# Recognizing an acidic surface on a Protofrankia carrier domain

An antibody approaching this site on a carrier domain-containing protein from Protofrankia meets a mixed chemical problem. Carboxylates and threonine hydroxyls lie among nonpolar side chains, across helices and loops. Covering the nonpolar groups releases water, but burying a polar group without a partner carries a cost.

Target sequence: MSVEATGNTRSVVTPTTICEILVERAGADPDVFLGNEHLSLTELQIDSLAVLELQAVIVERFGVEIPDEAVTMTVSEIAAVVNENL

Starting antibody Fv: VH: QVQLVQSGAEVKKPGASVKVSCKASGYTSTNYAIHWVRQAPGQGLEWMGWILMGNGVANYTQMFQGRVTMTRDTSISTAYMEVSRLRSDDTAVYYCARRVNKDSPYPNFEVWGKGTTVTVSS VL: QSALTQPPSASGSPGQSVTISCTGTSSDVRGINHVSWYQQHPGKAPKLMIYEVSKRPSGVPDRFSGSKSGNTASLTVSGLQAEDEADYYCSSSDAFGISVFGGGTKLTVL

A model of the two together, with the target as the first chain:
Amino acid sequence: MSVEATGNTRSVVTPTTICEILVERAGADPDVFLGNEHLSLTELQIDSLAVLELQAVIVERFGVEIPDEAVTMTVSEIAAVVNENL
Amino acid sequence: QVQLVQSGAEVKKPGASVKVSCKASGYTSTNYAIHWVRQAPGQGLEWMGWILMGNGVANYTQMFQGRVTMTRDTSISTAYMEVSRLRSDDTAVYYCARRVNKDSPYPNFEVWGKGTTVTVSS
Amino acid sequence: QSALTQPPSASGSPGQSVTISCTGTSSDVRGINHVSWYQQHPGKAPKLMIYEVSKRPSGVPDRFSGSKSGNTASLTVSGLQAEDEADYYCSSSDAFGISVFGGGTKLTVL
């Protein structure tokens, strides 16, 4: 699925997109994200199996490989990496 | 069965403050947010913000920054919303709401309080 | 003005189907991909009718359905009944809990 952005910045994947995948495909509790946009996946206590599932879904949906360092990144940073490599 | 019970109607003068309570029952976890939504007479619903009951972190819309304070007391499962420096256009019904179902990453307001009418008049 | 645009009114006769639209902008990261719909009778709290575009909570009749196309989500009420006369609001949220409501649509049953 693709989404076209308008305006000066094109952004297909948002921080919310990353949260959606983590909740729906990797079983993350949606409430861990409230007030915590600035925390890394590790700080959110999102485990390595969930991160592997995120990586697989991102490849499946967008054809992008996110780095192994994703565990130390925020959902906003992960979204930025995906968008930079579309 | 989750229920939200709100405090009673308030009549205030401009410049005063009002504090509305919202007591949750039928749930044993503190890991949930209470959202606040207001509705002026004859107008639509306006989302104000949320408070996470577990840690007390709150987030408000930009329009309410500086005038709204949300707090909670987990020992009685109660959230509070206070509006300071009231104006006549703050007259509204104030609702608390929360999600129950966690199969979606996005808040959906499945449980609502009955609302608290706040009237601000000189 | 809301980032979600709804018609101010809609109407239908008993037994007909009525569709209420909710149009977002392509620049709003919340968009309409995860819209919820609320029904509100006069003097009552809103009631969740649809979430995640098309899912019904327990207890909501299947004559209420949701869909989306492009930047527009739709609530369809089939088999229209007198008690369906109410205000209907769409809502969109992000995963960090920030939410917005549409301006509302008054549904009249003729």

HC and LC denote the binder's heavy and light chains, each numbered sequentially. None of these binders has been made or tested, and all structures and binding effects are computed.

At the start, HC W50 and L52 rest on target L34, HC K102 forms salt bridges with target D29 and D31, and LC F96 lies against target P15, C19, F33, E37 and V75.

## Round 1: HC D103→T

HC D103→T is expected to strengthen the complex. The aspartate, in CDR-H3, has no steady contact, and threonine only grazes target V23 and E24. The benefit may come from removing a negative charge near an acidic surface. This design becomes the current lead.

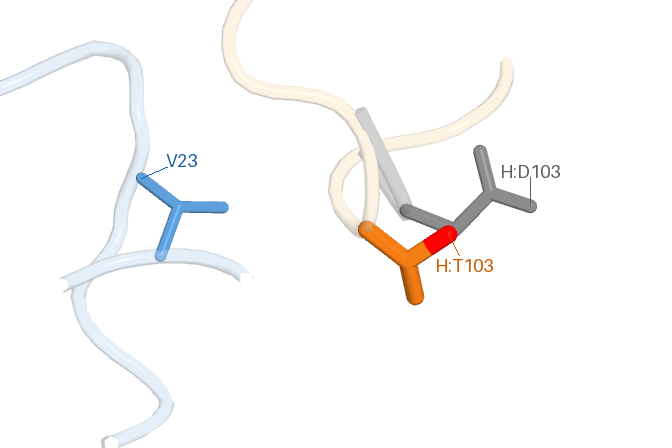
HC D103→T beside target V23, with the old side chain gray, the new one orange and the target's residues blue. The close-ups each come from a single predicted structure, whose polar contacts are dashed; the text counts only contacts that most of the models share.

## Round 2: HC P105→V and LC I98→N

HC P105→V with LC I98→N yields a binder predicted to grip more firmly than the current lead. Proline lies against target E20, V23 and E24. Valine packs against C19, E20 and V23, and makes a backbone hydrogen bond to E24, plausibly using the amide hydrogen that proline lacks. LC position 98 has no steady contact either way. Both edits are kept, with their shares of the gain unresolved.

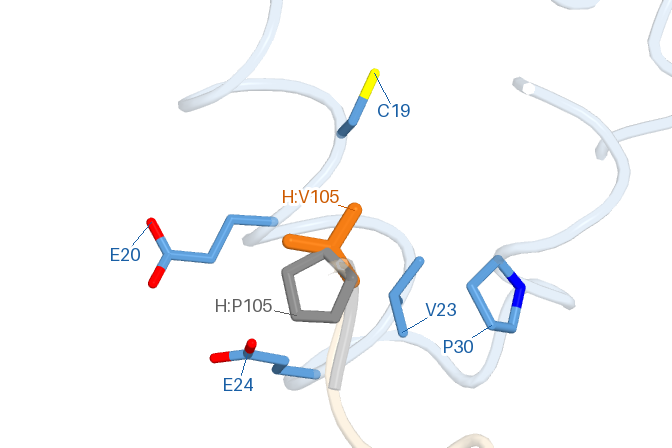
HC P105→V with target C19, E20, V23, E24 and P30.

## Round 3: HC Y32→K, L52→I and K102→I

The variant with HC Y32→K, L52→I and K102→I engages the target less strongly in the prediction. HC K32 gains a salt bridge to target D29, and HC I52 packs on target L34. HC I102, however, gives up the lysine's pairing with target D29 and D31 and its contact with P30. That loss may outweigh the gains, but no edit is isolated. All are dropped.

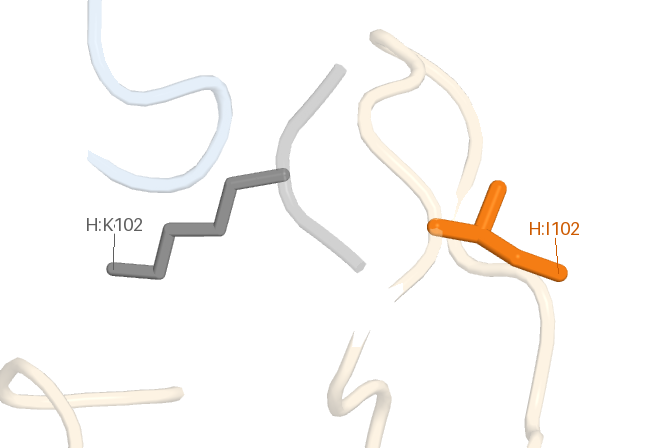
HC K102→I, with the old binder laid onto the new pose and no target residue close enough to draw.

## Round 4: HC R99→Y, S104→N and Y106→N

With HC R99→Y, S104→N and Y106→N, predicted binding goes down. HC Y99 loses the arginine's contact with target P30, which HC N104, like the serine, merely brushes. HC N106 trades ring packing on target T16 for a hydrogen bond to E20. The pose shifts, and HC K102 loses its bridge to target D29, so the harm cannot be localized. The current lead stands.

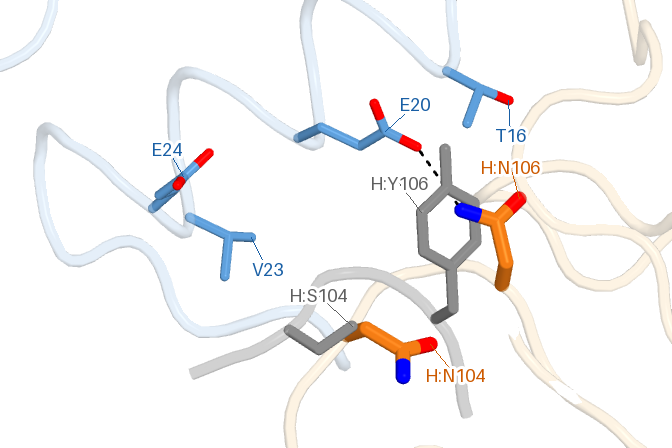
HC Y106→N and S104→N with target T16, E20, V23 and E24.

## Round 5: LC A95→G and G97→D

Together, LC A95→G and G97→D are expected to weaken the complex. In CDR-L3, alanine packs on target T16 and C19 and makes a backbone hydrogen bond to T16, whereas glycine only skims T16. LC D97 loses a faint contact with target L34, and LC F96 leaves target E37 and V75. A looser loop or the added negative charge could be responsible. Neither edit is kept.

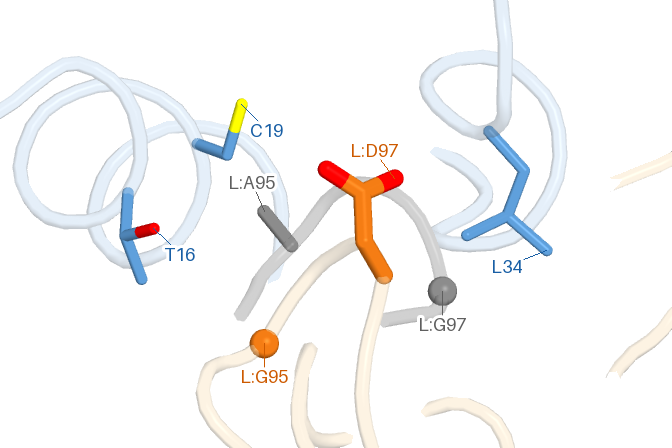
LC A95→G and G97→D with target T16, C19 and L34.

## Round 6: HC L52→K

HC L52→K gives a firmer predicted grip and joins the current lead. Leucine, in CDR-H2, only grazes target D31 and L34. Lysine packs on L34 and hydrogen-bonds to the backbone of D31. Its long hydrocarbon stem and charged tip probably suit a spot where nonpolar and acidic residues adjoin.

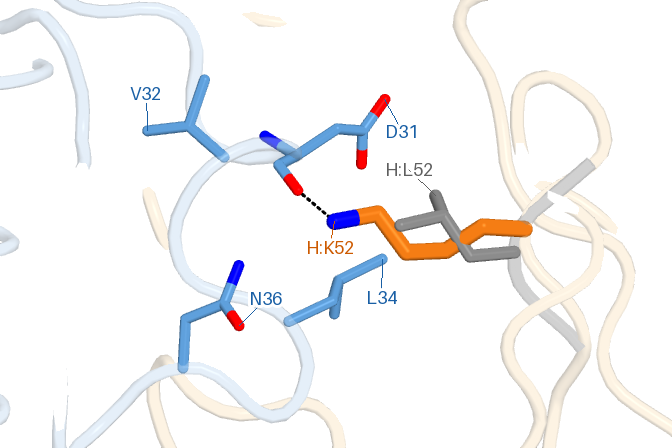
HC L52→K with target D31, V32, L34 and N36.

## Round 7: HC P107→F, LC R30→G and LC G31→R

The variant carrying HC P107→F, LC R30→G and LC G31→R is modelled to engage the target more strongly. None of the old residues has a steady contact, nor does LC G30. HC F107 now packs on target L34, while LC R31 lies against target T14 and hydrogen-bonds to the V12 backbone. LC D28 also gains a hydrogen bond to target T14, and HC R99 a salt bridge to target D31. The edits are carried forward as a set.

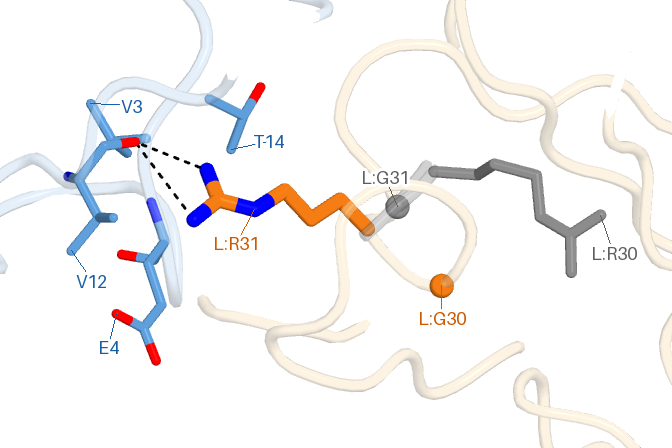
LC G31→R and R30→G with target V3, E4, V12 and T14.

## Round 8: HC F107→D

If HC F107→D is made, predicted binding stays about level. Aspartate loses the ring's packing on target L34, which suggests that this contact is dispensable. The current lead keeps phenylalanine.

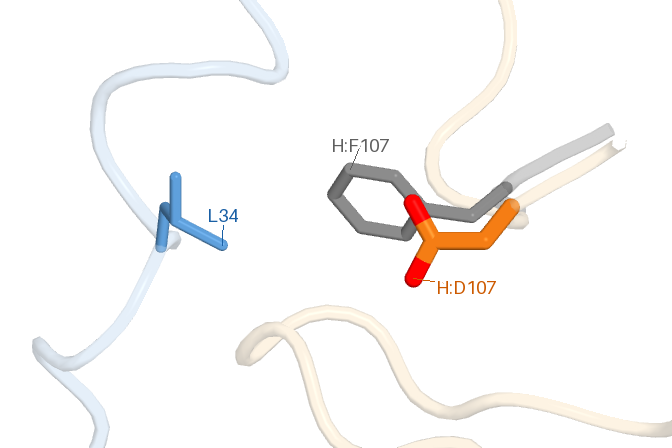
HC F107→D beside target L34.

## Round 9: LC D28→N

LC D28→N is expected to leave the complex about as stable. The CDR-L1 aspartate hydrogen-bonds to target T14 and T16, while asparagine makes no steady contact. Those bonds may only repay the cost of stripping water from a carboxylate. Aspartate stays.

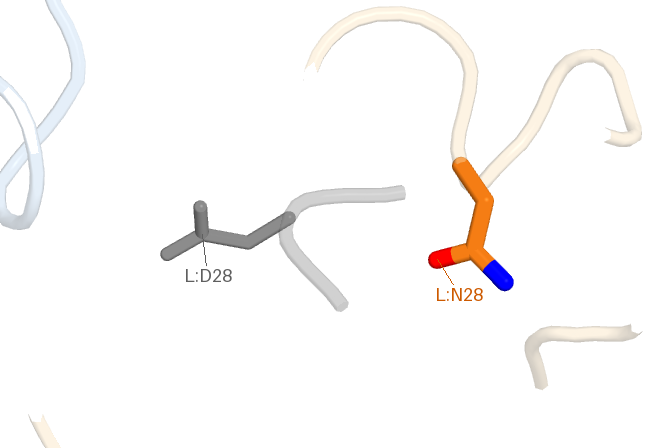
LC D28→N, with the old binder laid onto the new pose and no target residue close enough to draw.

## Round 10: HC Y32→R, LC D28→Y and LC N33→G

Combining HC Y32→R, LC D28→Y and LC N33→G yields a weaker predicted grip. HC R32 forms salt bridges with target D29 and D31, but HC K102 loses its own to D31, so the cations may be competing. LC Y28 gives up the aspartate's hydrogen bonds, and LC position 33 remains without steady contact. The cause is not isolated, and the set is discarded.

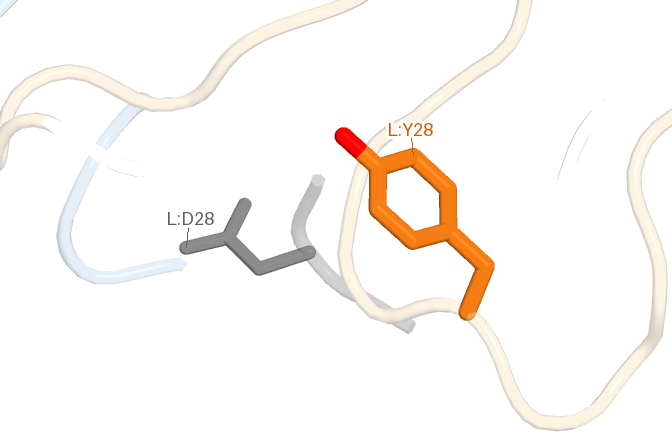
LC D28→Y, with the old binder laid onto the new pose and no target residue close enough to draw.

## Round 11: LC R31→G

The LC R31→G variant is predicted to engage the target about as strongly as the current lead, which retains arginine. The contacts with target V12 and T14 vanish at no clear cost. As with HC F107, this residue alone does not seem to explain the gain in round 7.

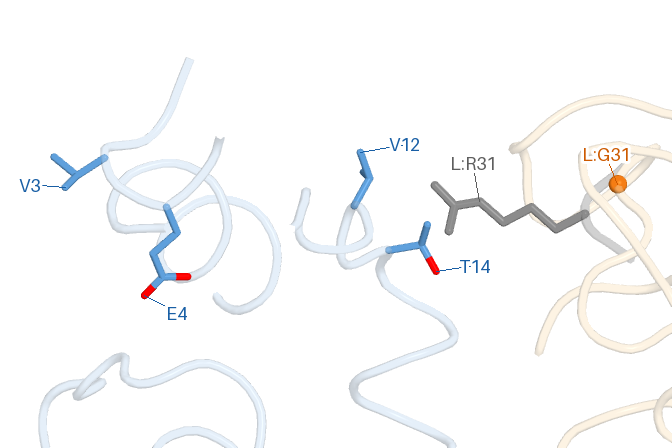
LC R31→G with target V3, E4, V12 and T14.

## Round 12: LC D28→Q

With LC D28→Q, computed binding holds roughly steady. Glutamine preserves the hydrogen bonds to target T14 and T16 and adds packing on T16. A neutral amide can evidently fill the role, but it offers no clear advantage and is not adopted.

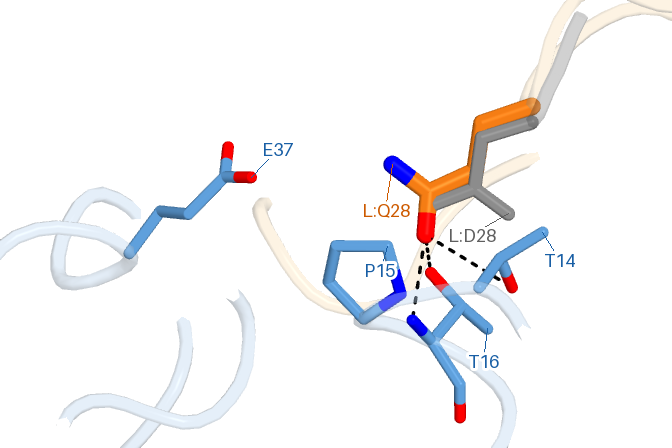
LC D28→Q with target T14, P15, T16 and E37.

## Round 13: LC D28→S

LC D28→S is expected to leave binding essentially unchanged. The short serine just reaches target T16 and loses the hydrogen bonds. Since asparagine, glutamine and serine all match aspartate, these bonds appear to add little net stability. The current lead remains.

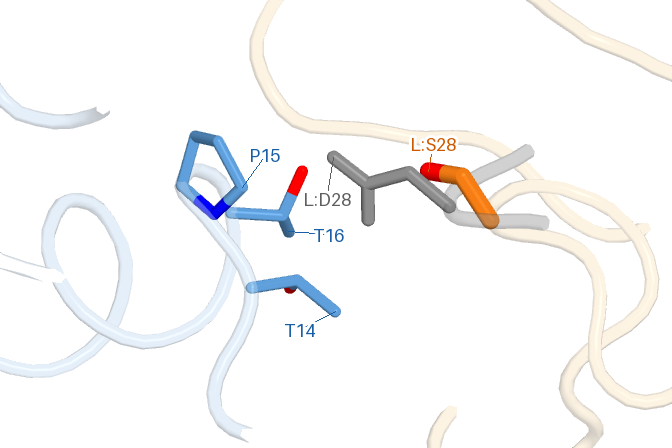
LC D28→S with target T14, P15 and T16.

## Round 14: LC A95→L

LC A95→L yields a binder predicted to grip far less firmly, and is rejected. Leucine still packs on target T16 and C19, but the backbone hydrogen bond to T16 disappears, as do LC D28's bonds to the threonines. Losing the latter is tolerated in other rounds, so the likelier cause is bulk that keeps CDR-L3 from seating closely. The glycine variant also lacks that backbone bond.

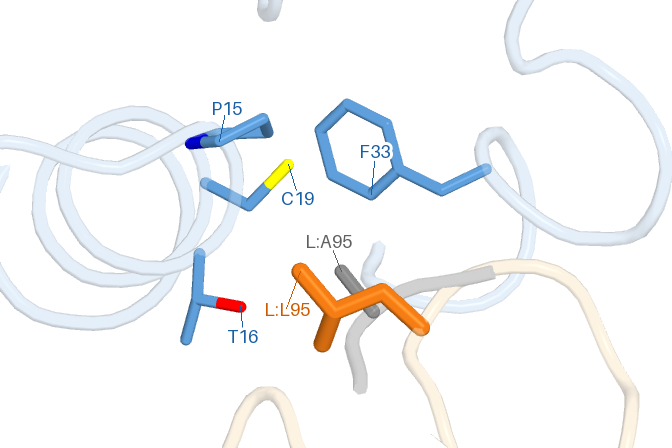
LC A95→L with target P15, T16, C19 and F33.

## Round 15: HC Y32→N

The HC Y32→N variant engages the target more strongly in the prediction and becomes the current lead. The CDR-H1 tyrosine brushes target D31, whereas asparagine has no steady contact. LC D28 gains packing on target P15 but nears the like-charged E37. HC K52 loses its hydrogen bond to target D31, and HC R99 its salt bridge there. The contacts do not explain the improvement.

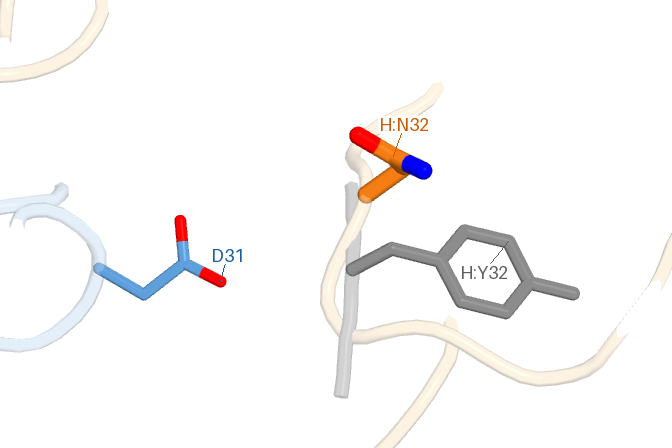
HC Y32→N beside target D31.

## What this target asks of a binder

The best design overall carries HC Y32→N, L52→K, D103→T, P105→V and P107→F, with LC R30→G, G31→R and I98→N. It is predicted to bind far better than the start, with a confidently modelled interface.

Final sequence: VH: QVQLVQSGAEVKKPGASVKVSCKASGYTSTNNAIHWVRQAPGQGLEWMGWIKMGNGVANYTQMFQGRVTMTRDTSISTAYMEVSRLRSDDTAVYYCARRVNKTSVYFNFEVWGKGTTVTVSS VL: QSALTQPPSASGSPGQSVTISCTGTSSDVGRINHVSWYQQHPGKAPKLMIYEVSKRPSGVPDRFSGSKSGNTASLTVSGLQAEDEADYYCSSSDAFGNSVFGGGTKLTVL

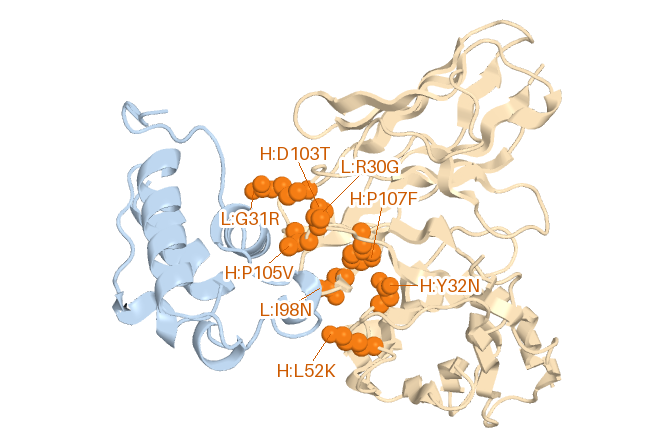
The final complex, with the target pale blue, the binder pale orange and side chains that differ from the start as orange spheres.

The predictions favor close packing on the target's helical face. Alanine suits LC 95, against target T16 and C19, beside an aromatic LC F96 spanning target P15, F33 and V75. HC V105 supplies a compact nonpolar group at target C19 and V23, and HC Y106 covers target T16 while hydrogen-bonding to E20. At target L34, the favored pairing is HC W50 with the long, cationic HC K52. Small neutral polar residues do well at HC 32 and 103, while LC 28, LC 31 and HC 107 tolerate substitution despite their contacts.

The predictions argue most clearly against bulk at LC 95. They also give little reason to chase salt bridges to target D29 and D31: both combinations placing a cation at HC 32 fare worse, and the final design holds no steady bridge to either.